Client: What are the two sequences?

Consultant: The target, a bacterial protein with an Activator of Hsp90 ATPase homologue 1/2-like C-terminal domain, is: MDELKITTEFDVPPEQVYKAWLSSKLHSEMTGVACEISGKVGGKFRAGDGYIEGVTVELEPNRRIVQKWRSKDFPADAPDSTVEILLFPIDDDGCLFQLFHTGLPAGDGDDYLEGWEEHYLEPMREFFGEFEY

The starting nanobody, numbered sequentially rather than by an antibody scheme, is: EVQLVESGGGLVQAGESLRLSCAASGSLEGALLLGWYRQPPGKQREGVAAIFDNEEIRYAESVKGRFAISKANAKNTVYLQMNSLRPEDTAVYYCKVFLGEKSYWGQGTQVTVSS

Computed backbone of the complex, before any changes:
Amino acid sequence: MDELKITTEFDVPPEQVYKAWLSSKLHSEMTGVACEISGKVGGKFRAGDGYIEGVTVELEPNRRIVQKWRSKDFPADAPDSTVEILLFPIDDDGCLFQLFHTGLPAGDGDDYLEGWEEHYLEPMREFFGEFEY
Amino acid sequence: EVQLVESGGGLVQAGESLRLSCAASGSLEGALLLGWYRQPPGKQREGVAAIFDNEEIRYAESVKGRFAISKANAKNTVYLQMNSLRPEDTAVYYCKVFLGEKSYWGQGTQVTVSS
């Protein structure tokens, strides 16, 4: 099994990132692809016409999101992976964002890291108005 | 609690180089973010360069290729090498560390680049 970690910052408070992650409308606007998200524990989600799907398993408001997660590129018999997001307030109105993705199919970590950067982090930086680094 | 002290600022002519240092009062191990930020005259503070705990380094587009951030863990110090300085780089430069779920800021060091 494989894993990855992403750490970055956004120029908005954690509650904005939390709400956007769990909202069908905001998540779709943020990523530029259609997303359907229940936004509650036990709720299912789908993105990119089912390329990504899973279920939300833990929530701590404005601080933590844990989701079971798979893509259509997972082997059919592979278990779902786990995505854990941690949000920390920094400064007056910023957010430090961490994403841990564990239980990925062996050897796929670098590919999924590139996918997170291209399809999530770059759009999220534009969406939230982060300082360009 | 961590205290940060910046040094290395000053007045230079366009095209010259400066190296900024940010000395921390304690260990920087476990920091999620080590970064340099600047506040130009009359403007809001903006990001310049950052090292994250996954070792990813990011630069503002305006400084890519000219500035380099680095760290020396043994010295609890973060550096910013600033080459090919321009008048628009004039600002107070601050270091920031995010450690133990808290942001720590230095007091800042003035960099002034004359044409």

Client: Where is the site?

Consultant: Mostly on the target's strands, where hydrophobic Phe88, Ile90 and Leu96 lie near polar Lys5, Thr7, Glu9, Arg63 and Gln98. It extends to loop residues Asp91 and Glu130 to Tyr133, and helical Arg125. All structures and binding effects here are computed, not measured.

Client: What does Ser103 to Ala do in the binder's CDR3?

Consultant: It is predicted to be beneficial. Serine's hydrogen bond to target Asp91 gives way to a faint touch on Ile90. Binder Tyr37 gains packing against target Glu9, while binder Lys96 loses its salt bridge to Asp91 and binder Leu32 leaves target Phe88. These contacts don't clearly explain the gain. Ala103 joins the parent sequence.

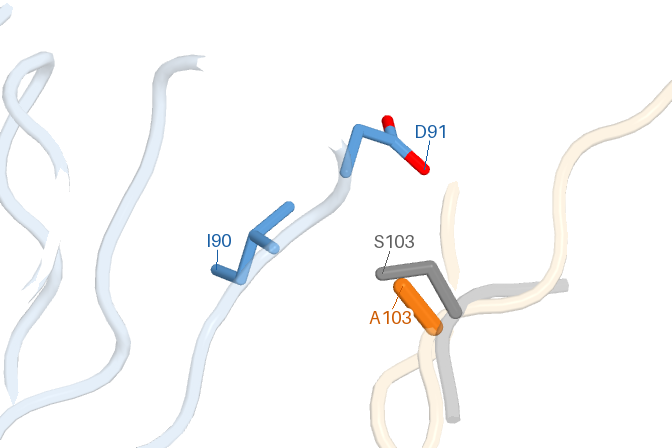
Ser103 to Ala near target Ile90 and Asp91, with the old side chain gray, the new orange and the target blue. These views use one predicted model apiece and draw its polar contacts as dashes; some don't hold up in repeat predictions, and the text doesn't count them.

Client: And Leu33 to Tyr, in CDR1?

Consultant: That is predicted to bind far worse. Leucine rests against target Leu96, whereas tyrosine leaves the nanobody without a reliable placement. The ring may be too bulky.

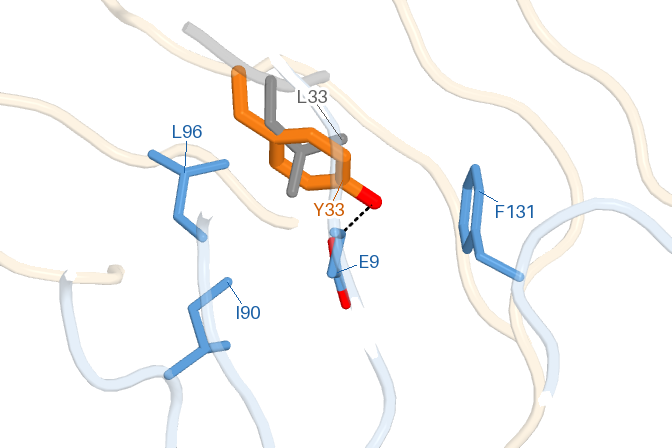
Leu33 to Tyr beside target Glu9, Ile90 and Leu96.

Client: How about Ala50 to Asn, Phe52 to Asn and Arg58 to Asp, all in CDR2?

Consultant: Together they are computed to be strongly unfavorable. In the parent, Ala50 grazes target Phe131, Phe52 lies against Thr7 and Thr8, and Arg58 pairs with Glu117 while touching like-charged Arg125. The variant has no dependable binding mode. Aspartate might repel Glu117, but no single substitution can be blamed.

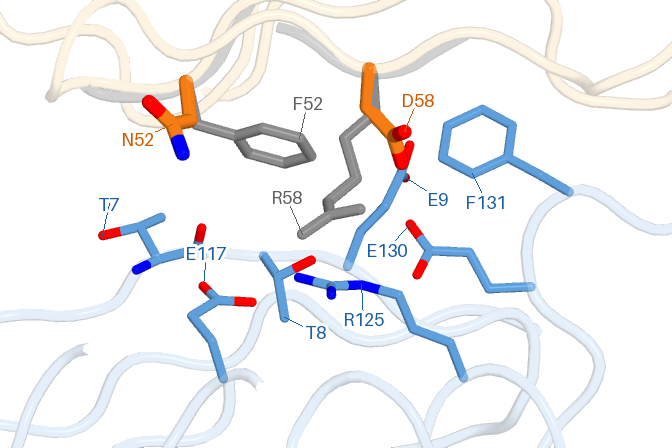
Arg58 to Asp and Phe52 to Asn, overlaid on the parent's pose, near target Thr7, Thr8, Glu117 and Arg125.

Client: What if Ala50 to Asn and Arg58 to Asp accompany Phe98 to Gln, in CDR3?

Consultant: This design is much less likely to bind, by the model, and its position is uncertain. Besides altering those CDR2 contacts, it removes the ring covering target Phe88, Ile90 and Leu96. Polar glutamine probably suits that patch poorly, though its share of the loss is unknown.

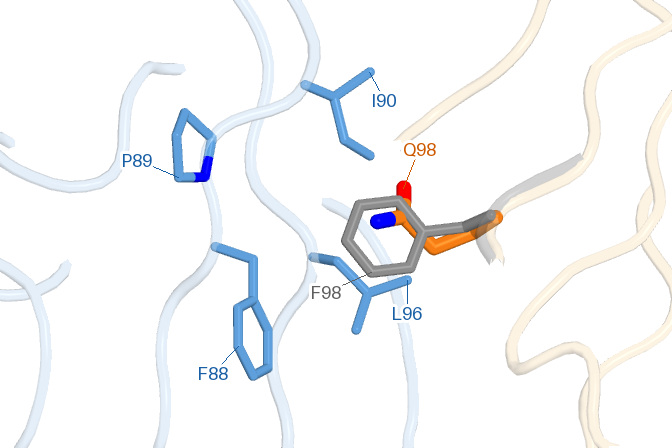
Phe98 to Gln, overlaid on the parent's pose, by target Phe88, Ile90 and Leu96.

Client: And Phe98 to Ala alone?

Consultant: Expect affinity to be greatly reduced. No convincing complex emerges, presumably because a methyl group cannot cover the hydrophobic surface that phenylalanine does.

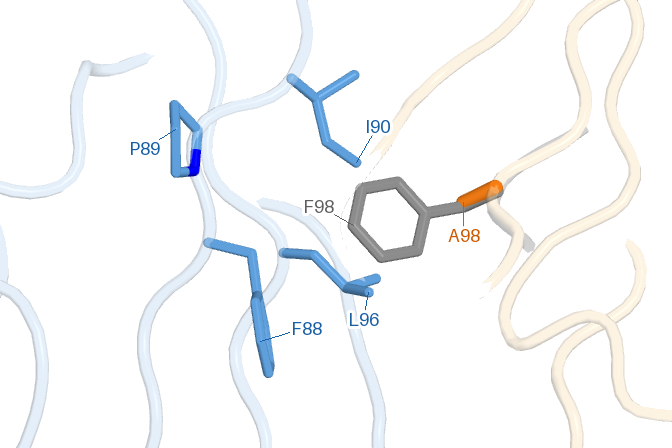
Phe98 to Ala facing target Phe88, Ile90 and Leu96.

Client: What about Phe98 to Trp?

Consultant: It is predicted to be highly deleterious, with no settled docking. Tryptophan is aromatic but larger, so the patch seems to need phenylalanine's size and shape as well as its hydrophobicity. The parent keeps Phe98.

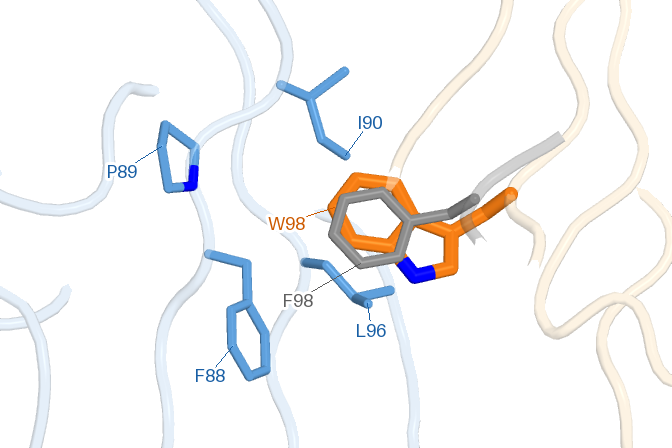
Phe98 to Trp facing target Phe88, Ile90 and Leu96.

Client: How does Phe52 to Ser fare in CDR2?

Consultant: It is expected to enhance affinity. Phenylalanine contacts target Thr7 and Thr8, while serine touches only Thr7. A small polar residue may sit more comfortably against this polar strand. Ser52 enters the parent sequence.

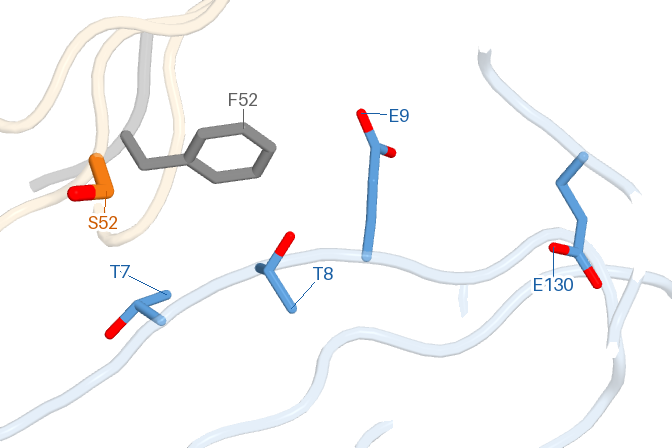
Phe52 to Ser alongside target Thr7, Thr8 and Glu9.

Client: What happens with Leu33 to Phe?

Consultant: The computed effect is very unfavorable. Leucine in this parent nestles against target Glu9 and Leu96, and phenylalanine yields no trustworthy arrangement. Since tyrosine behaves similarly, ring bulk is a likelier problem than its hydroxyl.

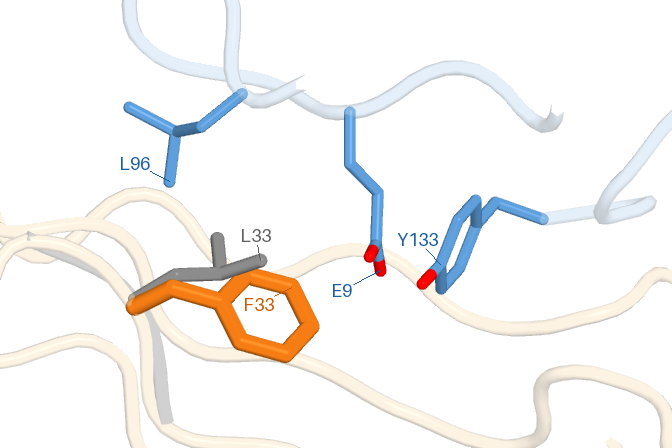
Leu33 to Phe, overlaid on the parent's pose, near target Glu9, Leu96 and Tyr133.

Client: And Asp53 to Gln, in CDR2?

Consultant: By the model, binding becomes far less likely. Aspartate forms a salt bridge with target Lys5 and hydrogen bonds with Thr7 and Gln98. With glutamine, the binding mode is unresolved. It can hydrogen bond, but is longer and uncharged, so it probably cannot reproduce that network.

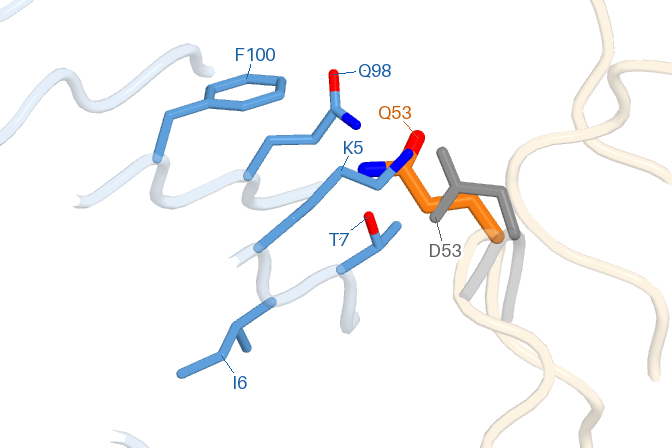
Asp53 to Gln, overlaid on the parent's pose, among target Lys5, Thr7 and Gln98.

Client: What does Asp53 to Tyr do?

Consultant: It is expected to reduce affinity sharply, again without a credible placement. Tyrosine also gives up the charge and adds bulk, suggesting that this spot favors a short acidic side chain. Asp53 stays.

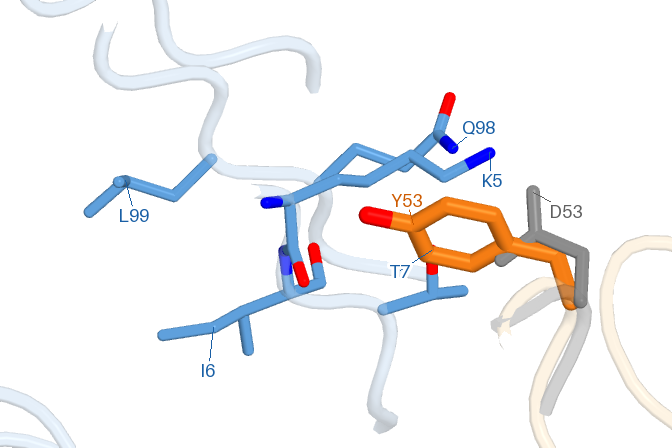
Asp53 to Tyr, overlaid on the parent's pose, among target Lys5, Thr7 and Gln98.

Client: How about Leu32 to Met, in CDR1?

Consultant: That design is predicted to bind much worse. Leucine leans on target Leu96 and Gln98, while methionine gives no well-defined complex. Both are hydrophobic, so leucine's particular shape may matter.

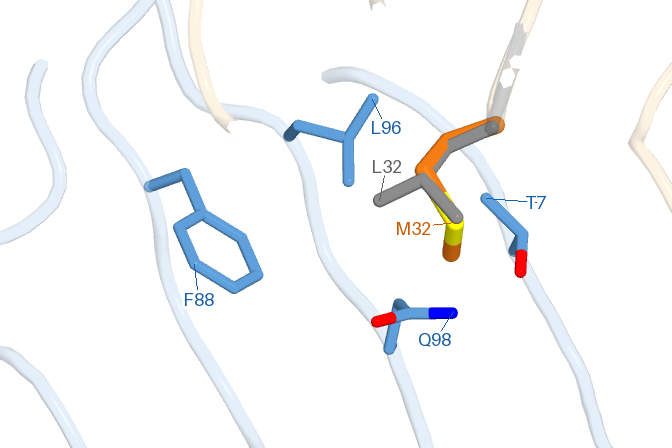
Leu32 to Met, overlaid on the parent's pose, near target Phe88, Leu96 and Gln98.

Client: What about Asn54 to Gln and Glu56 to Thr in CDR2, with Lys96 to Arg in CDR3?

Consultant: The combination is computed to be favorable. Position 54 trades a hydrogen bond to the backbone of target Lys5 for packing against that residue. Thr56 makes no lasting contact but removes a negative charge near target Glu117. Binder Arg96 keeps the salt bridge to target Glu9 and also lies against Ile90. Less repulsion and added packing could both help, but their effects can't be separated. All three join the parent sequence.

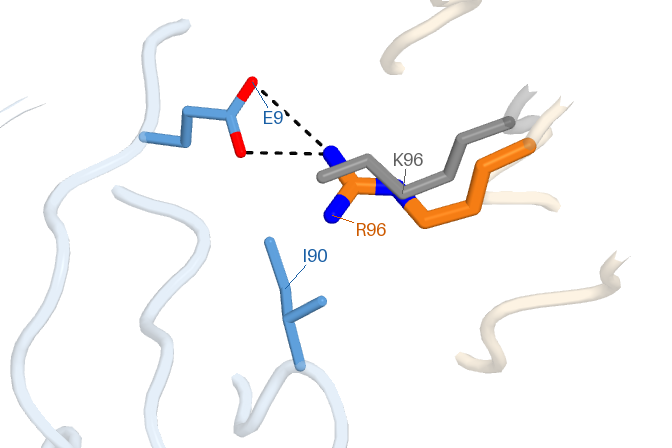
Lys96 to Arg beside target Glu9 and Ile90.

Client: And Leu32 to Ile?

Consultant: The prediction is strongly deleterious. Isoleucine still touches target Leu96 and Gln98, although binder Ser52 loses contact with target Thr7. Branching nearer the backbone might shift the fit, but the contacts don't explain so large a drop.

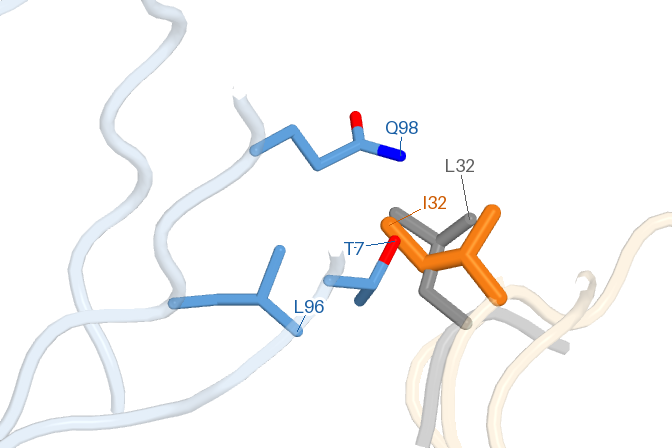
Leu32 to Ile near target Thr7, Leu96 and Gln98.

Client: What comes of Leu32 to Tyr?

Consultant: It is far less likely to bind, by the model. Leucine's fit against target Leu96 and Gln98 gives way to an uncertain pose. Flexible, differently branched and aromatic replacements all fare poorly, which points to a tight shape requirement.

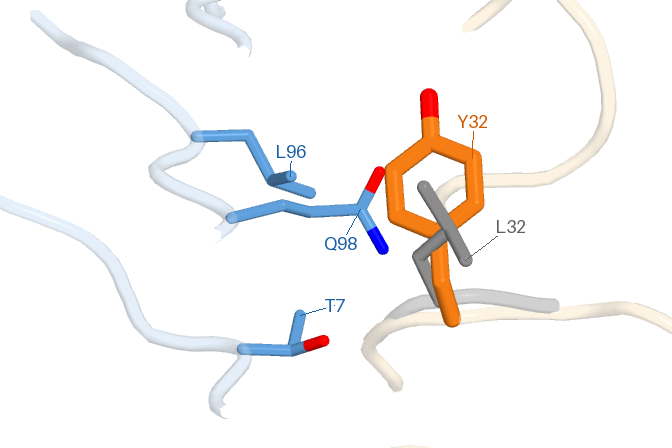
Leu32 to Tyr, overlaid on the parent's pose, near target Thr7, Leu96 and Gln98.

Client: How do Leu33 to Asn, Ser52 to Thr and Arg96 to Phe fare together?

Consultant: They are expected to reduce affinity greatly, and no reliable complex appears. Asparagine puts a polar group by target Leu96, threonine adds bulk by Thr7, and phenylalanine cannot form arginine's salt bridge with Glu9. Any could contribute, and none is kept.

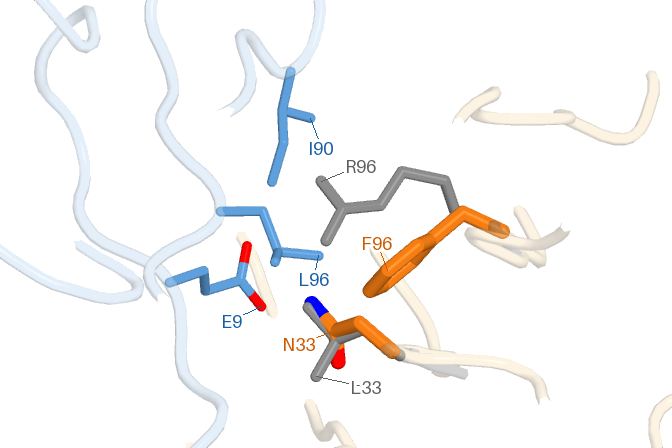
Leu33 to Asn and Arg96 to Phe, overlaid on the parent's pose, near target Glu9, Ile90 and Leu96.

Client: Which design is best overall?

Consultant: The one carrying Ser52, Gln54, Thr56, Arg96 and Ala103. It is predicted to bind far better than the start, with a confidently modelled interface. Its sequence is: EVQLVESGGGLVQAGESLRLSCAASGSLEGALLLGWYRQPPGKQREGVAAISDQETIRYAESVKGRFAISKANAKNTVYLQMNSLRPEDTAVYYCRVFLGEKAYWGQGTQVTVSS

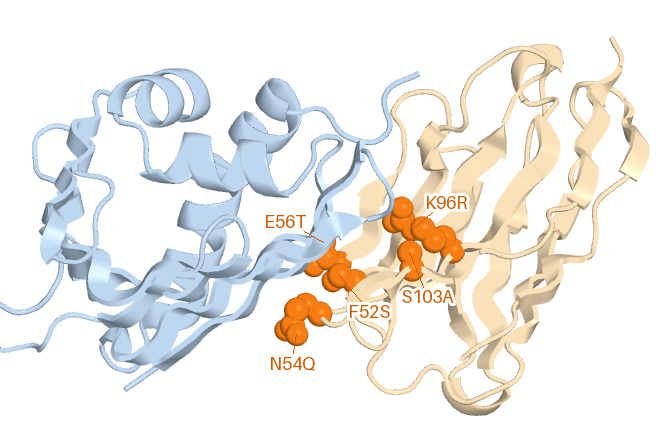
The whole final complex, with the target pale blue, the binder pale orange and side chains that differ from the start as orange spheres.

Client: So what does this target want from a binder?

Consultant: The predictions favor a closely fitted hydrophobic core: binder Phe98 over target Phe88, Ile90 and Leu96, with binder Leu32 and Leu33 also against Leu96. Around it, they favor complementary charges, with binder Asp53 at target Lys5 and Arg96 at Glu9. Binder Glu101 also pairs with target Arg63, and Arg58 with Glu130, though neither is tested alone.

Small side chains suit binder positions 52 and 103, namely serine and alanine, while Gln54, Thr56 and Arg96 are supported only as a group. The predictions argue against aromatic rings at 32 or 33, even conservative replacements for Leu32, a smaller or larger side chain at 98, and losing the short acid at 53.